# Mutating a helical minibinder against an ASCH domain protein

The surface this binder covers has two neighboring parts: a stretch of β-sheet with exposed threonines and backbone groups, and a helix bearing aromatic and arginine side chains. Loops border both. The target is an ASCH domain-containing protein from Fibrobacteraceae, and the binder is a 91-residue minibinder.

Target sequence: MKTLTLSLKKQWFDKIKSGEKKEEYRENSEYWQRRLYRSMDANDAEFKNFDRLVFTLGYPNAGDKERRLVFKNPRIRIGTGRPEWGAEPGKQYFVITWED

Starting binder: SEEEEAEEALQLLLPKLKDYADKGIKEAKSEEEKKALKSLIKAIIIVVDLVDGGVKLTAEEAAEIMEDYLEENGSEKGAKFLIKGLEMDDQ

Co-folded model of the target and the binder:
Amino acid sequence: MKTLTLSLKKQWFDKIKSGEKKEEYRENSEYWQRRLYRSMDANDAEFKNFDRLVFTLGYPNAGDKERRLVFKNPRIRIGTGRPEWGAEPGKQYFVITWED
Amino acid sequence: SEEEEAEEALQLLLPKLKDYADKGIKEAKSEEEKKALKSLIKAIIIVVDLVDGGVKLTAEEAAEIMEDYLEENGSEKGAKFLIKGLEMDDQ
Repeated sequence: MKTLTLSLKKQWFDKIKSGEKKEEYRENSEYWQRRLYRSMDANDAEFKNFDRLVFTLGYPNAGDKERRLVFKNPRIRIGTGRPEWGAEPGKQYFVITWED
Repeated sequence: SEEEEAEEALQLLLPKLKDYADKGIKEAKSEEEKKALKSLIKAIIIVVDLVDGGVKLTAEEAAEIMEDYLEENGSEKGAKFLIKGLEMDDQ
């Protein structure tokens, strides 16, 4: 099992918990490229395969289930995000979606 | 499991340190300070690459690797920024 774990501020954690916010964003930086791509070959670019996605509210201690949201089968694409969910208009992101 | 908890802790620690360094670079008042913080980002990337290569690391082990890198590459100020970033409380 391969898990992607991402921290969130409270407002975005709450919106994902309620089902309102359907995607999460990370900047297309060298750091996130290294975390998310398995290969960045121009002819064979490929994201890592994750089986599970965990969002945390801040940086909770182990075992704090109230500060964790767990989803299955995250998917990653390059795209723009929705400003009401924290994206800058027109900015390219890693866009992360999941199965409910 | 103990391995899953260590992996989670590391996945949370590294972007926290990266964000600290990014903010410091934007606010830096000298080129020496910017260079030190950029070296910290390089140290963070080394740990990311090790984990990608299958190395199992605790947060403590990762911190030691980053500190060693910074010291070996002559960035004592970068090592001080690393220690300060590790002590950072996040509400």

At the start, binder helix 1 runs from the target's sheet around Thr5 toward its Tyr31 and Trp32, while binder helix 2 lies against target Glu30, Tyr31 and Arg34. All structures and outcomes here are computed predictions, so measured binding could differ.

## 1. V48A

The predicted effect of V48A on binding, judged against the starting design, is a reduction.

Val48, on binder helix 2, rests against target Tyr31 and Arg34. Alanine keeps only the tyrosine contact. Binder Ile45 also loses touch with target Tyr31, and binder Leu12 with target Thr56. Valine's two extra methyl groups probably help seat the helix. Val48 stays.

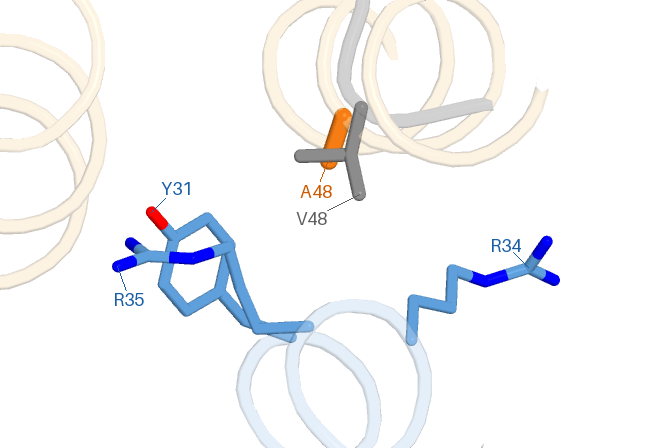
V48A beside target Tyr31, Arg34 and Arg35, with the old side chain gray, the new one orange and target residues blue. In every panel, a dashed line is a polar contact in that particular model; the text counts only contacts that most of the models share.

## 2. E8D/D52R

With E8D/D52R installed, the binder is expected to be far inferior to the starting design.

Glu8 on binder helix 1 touches target Thr5 and forms a salt bridge with target Arg68, while Asp52 on helix 2 pairs with target Lys48. The mutant cannot be placed reliably on the target. Aspartate may be too short to reach the arginine, and a positive residue at 52 may repel the lysine, but the two effects cannot be separated. Neither mutation is kept.

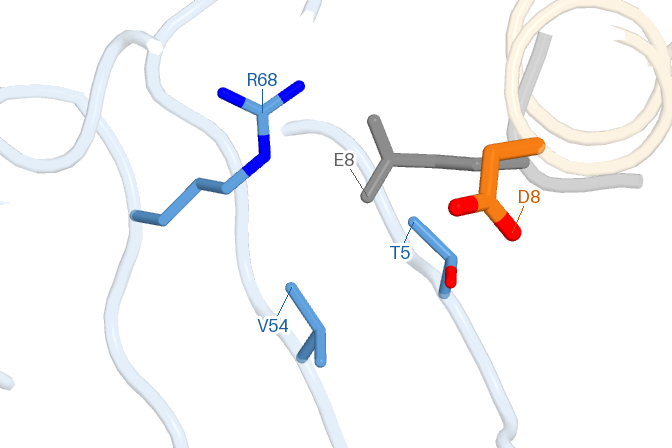
E8D, with the mutant laid onto the earlier design's pose, near target Thr5, Val54 and Arg68.

## 3. I44L

I44L versus the starting design: predicted binding is much worse.

On binder helix 2, both isoleucine and leucine contact target Tyr31. The only loss is the packing of binder Gln11 against target Arg35. Moving a branch point changes a side chain's shape, but the contacts do not explain a drop this large. The starting design remains the best so far.

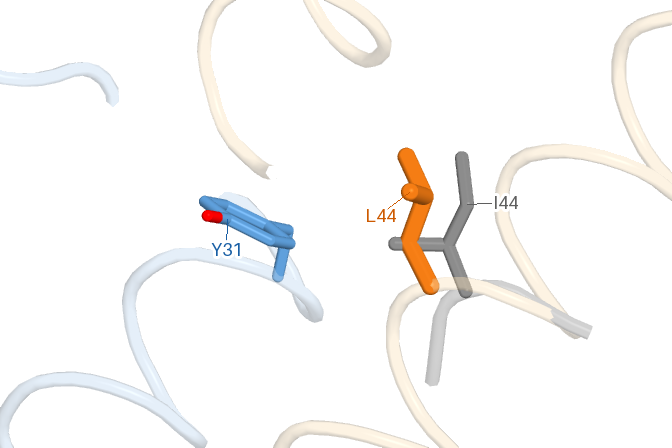
I44L next to target Tyr31.

## 4. E71K

Judged against the starting design, the modelled effect of E71K on binding is an improvement.

Position 71 lies on binder helix 3, and neither residue makes a persistent contact with the target. Reversing the charge might alter electrostatics within the binder, though that is only a guess. E71K is carried forward.

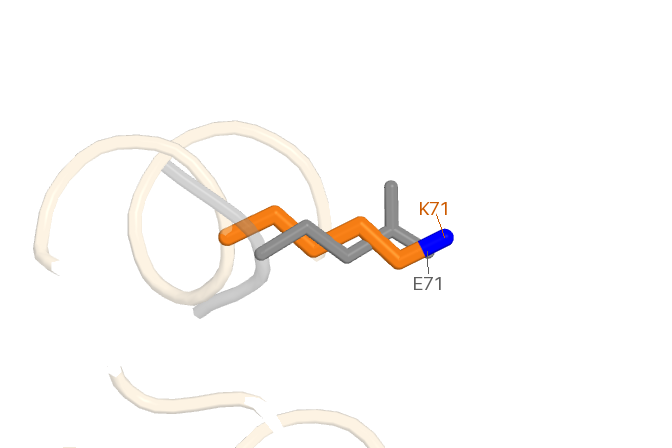
E71K, with no target residue close enough to draw.

## 5. Q11K

With Q11K added, the binder is predicted to bind far more poorly than the best design so far.

Gln11, on binder helix 1, hydrogen-bonds to the backbone of target Thr3 and Thr5 and to target Arg35, and also packs against the latter two. With lysine, no dependable binding arrangement emerges. An amide can both donate and accept hydrogen bonds, which suits an exposed strand. Lysine only donates, and its charge is probably unwelcome near the arginine. Gln11 stays.

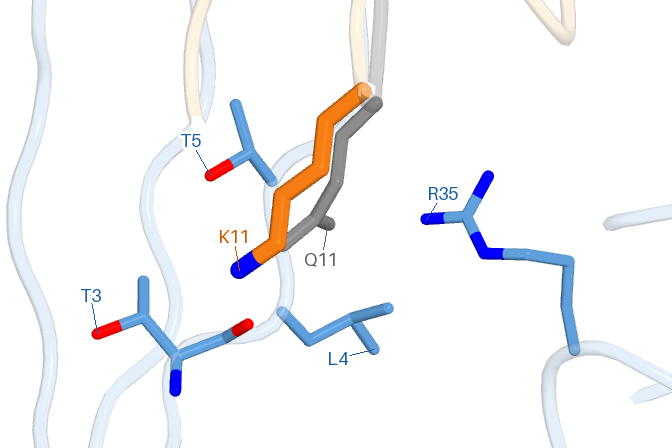
Q11K, with the mutant laid onto the earlier design's pose, near target Thr3, Leu4, Thr5 and Arg35.

## 6. E8W

Set against the best design so far, E8W comes out much worse in predicted binding.

Binder Glu8 lies on target Thr5 and pairs with target Arg68, whereas the tryptophan mutant's position on the target is uncertain. An indole offers more surface but cannot form the salt bridge, and it may be too bulky here. The mutation is dropped.

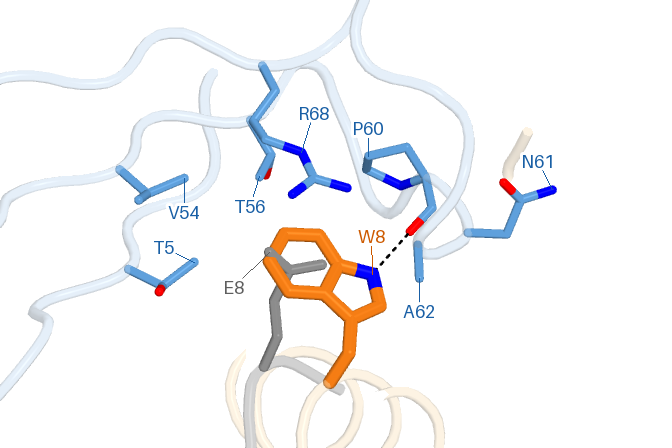
E8W among target residues including Thr5, Val54, Thr56 and Arg68.

## 7. L14I

The computed effect of L14I, relative to the best design so far, is a large reduction in binding.

Leu14 on binder helix 1 leans against target Tyr31. With isoleucine, the complex is no longer predicted with confidence. Isoleucine branches closer to the backbone and favors helices less, so it may disturb local packing despite being equally hydrophobic. Leu14 is retained.

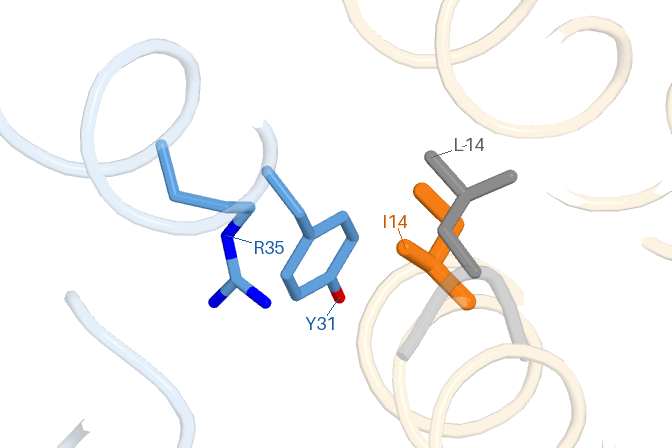
L14I beside target Tyr31 and Arg35.

## 8. L37F/I44L

With L37F/I44L installed, the binder is expected to be superior to the best design so far.

Both positions are on binder helix 2. Residue 37 has no lasting target contact before or after, and residue 44 stays against target Tyr31. Binder Gln11 loses its packing on target Arg35, as in mutant 3, so that loss alone cannot decide the outcome.

Phenylalanine might adjust the binder's internal packing to accommodate Leu44. However, L37F has not been tried alone and E71K is now present too, so the credit cannot be assigned. Both mutations are carried forward with E71K.

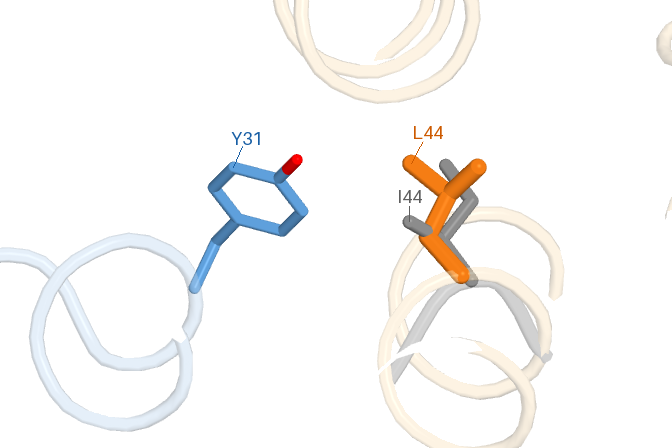
I44L in the L37F/I44L mutant, next to target Tyr31.

## 9. K18Q

K18Q versus the best design so far: modelled binding is far worse.

In the current design, Lys18 on binder helix 1 forms a salt bridge with target Glu27 and lies along target Tyr31 and Trp32. Glutamine keeps only the tyrosine contact. In this background, lysine seems useful both for its long aliphatic stem against the rings and for its charged tip. Lys18 stays.

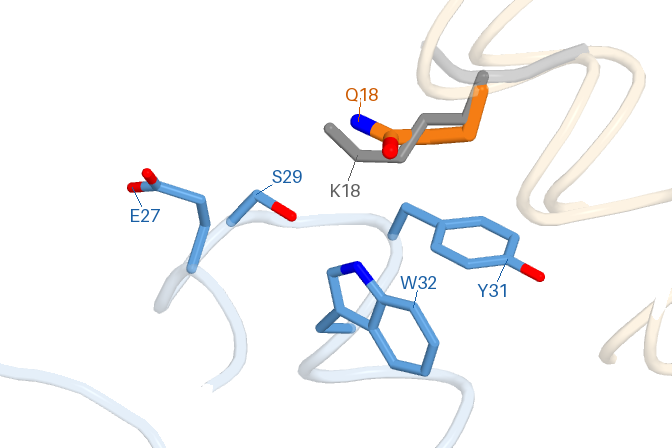
K18Q near target Glu27, Ser29, Tyr31 and Trp32.

## 10. P15W/I45E

Judged against the best design so far, P15W/I45E brings a large predicted reduction in binding.

Pro15 on binder helix 1 sits against target Tyr31 and Trp32, and Ile45 on helix 2 covers target Glu30, Tyr31 and Arg34. The double mutant has no trustworthy placement. Tryptophan could crowd the aromatic pair, while glutamate gives up hydrophobic packing and puts an acid near target Glu30. Either or both could be responsible, and neither is kept.

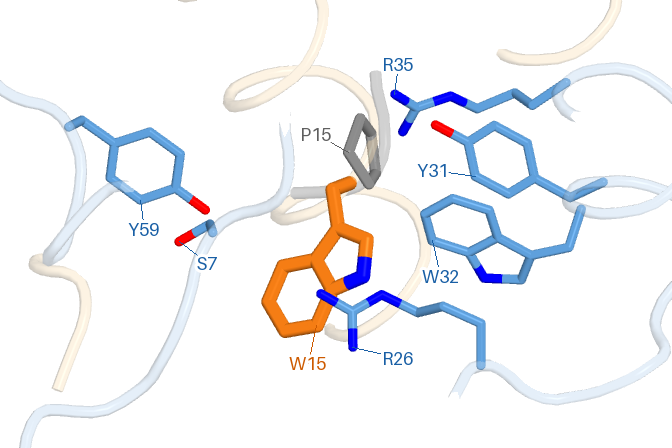
P15W among target residues including Tyr31, Trp32, Arg35 and Tyr59.

## 11. P15D/K18G

With P15D/K18G in place, the binder is predicted to be roughly equivalent to the best design so far.

Binder Asp15 keeps proline's contacts with target Tyr31 and Trp32, adding hydrogen bonds to that tyrosine and a salt bridge with target Arg35. Binder Gly18 only grazes target Tyr31, giving up lysine's contacts with target Glu27 and Trp32. New hydrogen bonds link binder Leu14, Asp19 and Asp22 to target Tyr31, Trp32 and Ser29, respectively, but binder Gln11 lets go of the target strand.

Gains around the target helix plausibly offset the losses. The pair is not adopted.

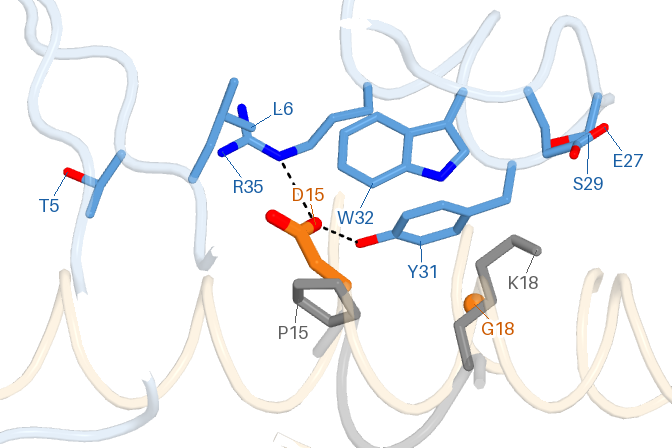
P15D/K18G near target residues including Glu27, Tyr31, Trp32 and Arg35.

## 12. Q11N

Compared with the best design so far, Q11N gives much worse computed binding.

Asparagine keeps the amide that binder Gln11 uses to bond with the target's Thr3 and Thr5 backbone and Arg35, but it is one methylene shorter. No reliable bound arrangement is found, which suggests that reach matters along with hydrogen-bonding chemistry. Gln11 is retained.

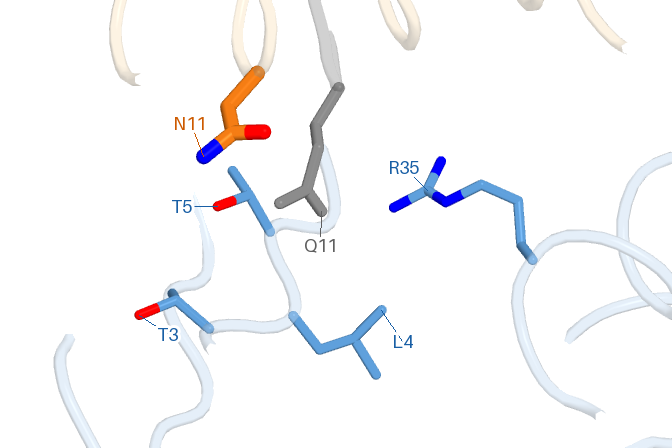
Q11N beside target Thr3, Leu4, Thr5 and Arg35.

## 13. E8L/L12V

The expected effect of E8L/L12V on binding, against the best design so far, is a steep reduction.

Both positions face the target's sheet from binder helix 1. Glu8 meets target Thr5 and Arg68, and Leu12 spans target Thr5, Ser7, Thr56 and Tyr59. How the mutant would sit is unclear. Leucine at 8 cannot make a salt bridge and valine at 12 has less reach, so either could contribute. Both are discarded.

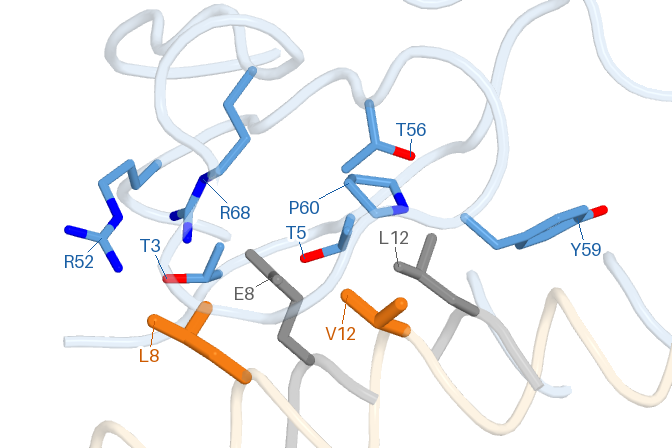
E8L/L12V near target residues including Thr5, Thr56, Tyr59 and Arg68.

## 14. Q11L/K18H

With Q11L/K18H installed, the binder is modelled as far inferior to the best design so far.

Binder Leu11 has no side-chain hydrogen-bonding groups and makes no consistent target contact. Binder His18 still touches target Tyr31 and Trp32 but lacks the salt bridge to target Glu27.

The binder also shifts. Its Glu8 and Leu12 leave target Thr5, its Glu8 replaces Glu5 against target Ala62, and its Asp19 gains hydrogen bonds to target Ser7 and Tyr59. Losing the hold on the strand would fit the other Gln11 mutants, although K18H may share the blame. Neither is kept.

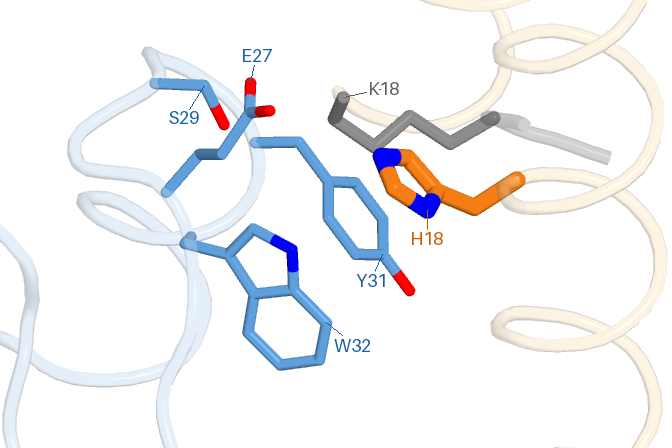
K18H near target Glu27, Ser29, Tyr31 and Trp32.

## 15. E67A

E67A versus the best design so far: predicted binding is much worse.

Neither glutamate nor alanine at this site on binder helix 3 keeps contact with the target, yet the binder moves on the surface. An indirect effect through its fold is possible, but the contacts offer no explanation. Glu67 stays.

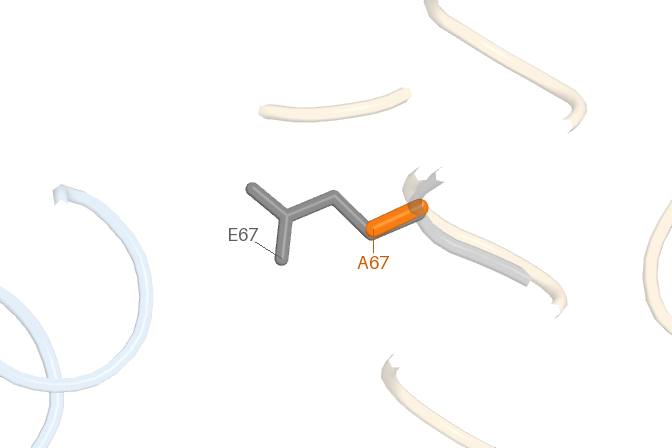
E67A, with the old binder laid onto the new pose and no target residue close enough to draw.

## 16. P15D

The predicted effect of P15D on binding, judged against the best design so far, is an improvement.

Where binder Pro15 rested on target Tyr31 and Trp32, Asp15 hydrogen-bonds to that tyrosine, forms a salt bridge with target Arg35, and touches target Ser7 while bonding to its backbone. Binder Asp19 gains a hydrogen bond to target Tyr59. In exchange, binder Leu12 loses target Ser7 and Tyr59, and binder Leu14 loses target Tyr31.

The small carboxylate appears to suit this polar junction between strand and helix. Unlike in mutant 11, binder Gln11 keeps its hold on the strand, and the comparison suggests that K18G cancelled the benefit there. P15D is carried forward.

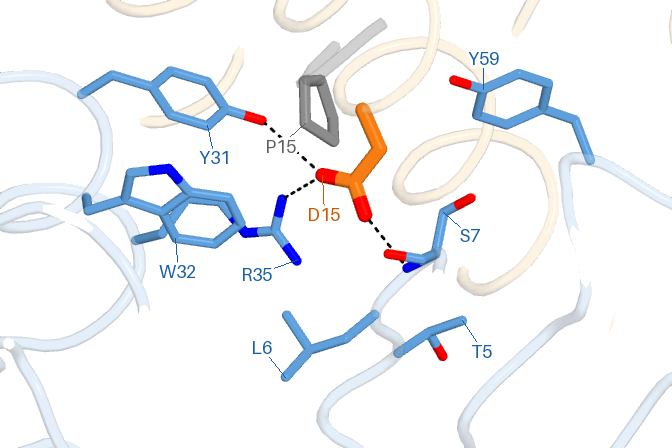
P15D among target residues including Ser7, Tyr31, Trp32 and Arg35.

## 17. L12K

With L12K added, the binder is expected to bind far less well than the best design so far.

Binder Leu12 covers target Thr5 and Thr56. Lysine instead reaches toward a target loop, touching Tyr59 and hydrogen-bonding to the backbone of Pro60, while binder Asp15 stops packing against target Ser7. The loop contacts apparently cannot replace a nonpolar side chain lying over the threonines. Leu12 stays.

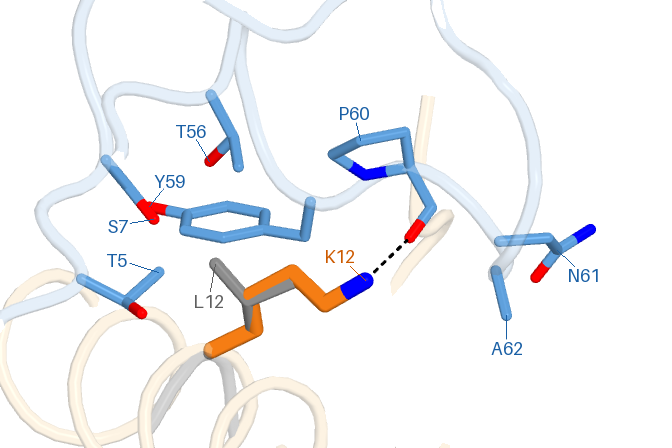
L12K near target residues including Thr5, Thr56, Tyr59 and Pro60.

## The best design and what this target wants

The overall best design carries P15D/L37F/I44L/E71K. Its interface is modelled with confidence, and its predicted binding is far better than that of the starting design.

Final binder: SEEEEAEEALQLLLDKLKDYADKGIKEAKSEEEKKAFKSLIKALIIVVDLVDGGVKLTAEEAAEIMEDYLKENGSEKGAKFLIKGLEMDDQ

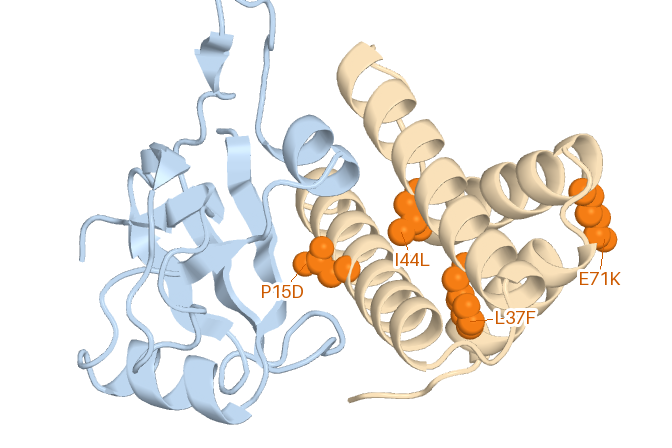
The whole final complex, with the target pale blue, the binder pale orange and side chains that differ from the start as orange spheres.

Along the target's sheet, the predictions favor glutamate at binder position 8 to reach target Arg68, glutamine at 11 to bond with the strand backbone, and leucine at 12 to cover target Thr5 and Thr56. At 15 they favor aspartate, linking target Ser7, Tyr31 and Arg35. Lysine remains preferred at 18, although in the final model it contacts only target Tyr31.

Against the target's helix, they favor a hydrophobic patch of binder Leu44, Ile45 and Val48, with Leu44 supported only alongside Phe37 and Lys71. Binder acids complete the rim: Asp49, Asp52 and Asp90 pair with target Arg34, Lys48 and Arg67, respectively.

The predictions disfavor shortening Gln11 or replacing its amide, and putting tryptophan at binder position 8, lysine at 12, isoleucine at 14 or alanine at 48. They also disfavor alanine at 67, so a position away from the interface should not be assumed free to change.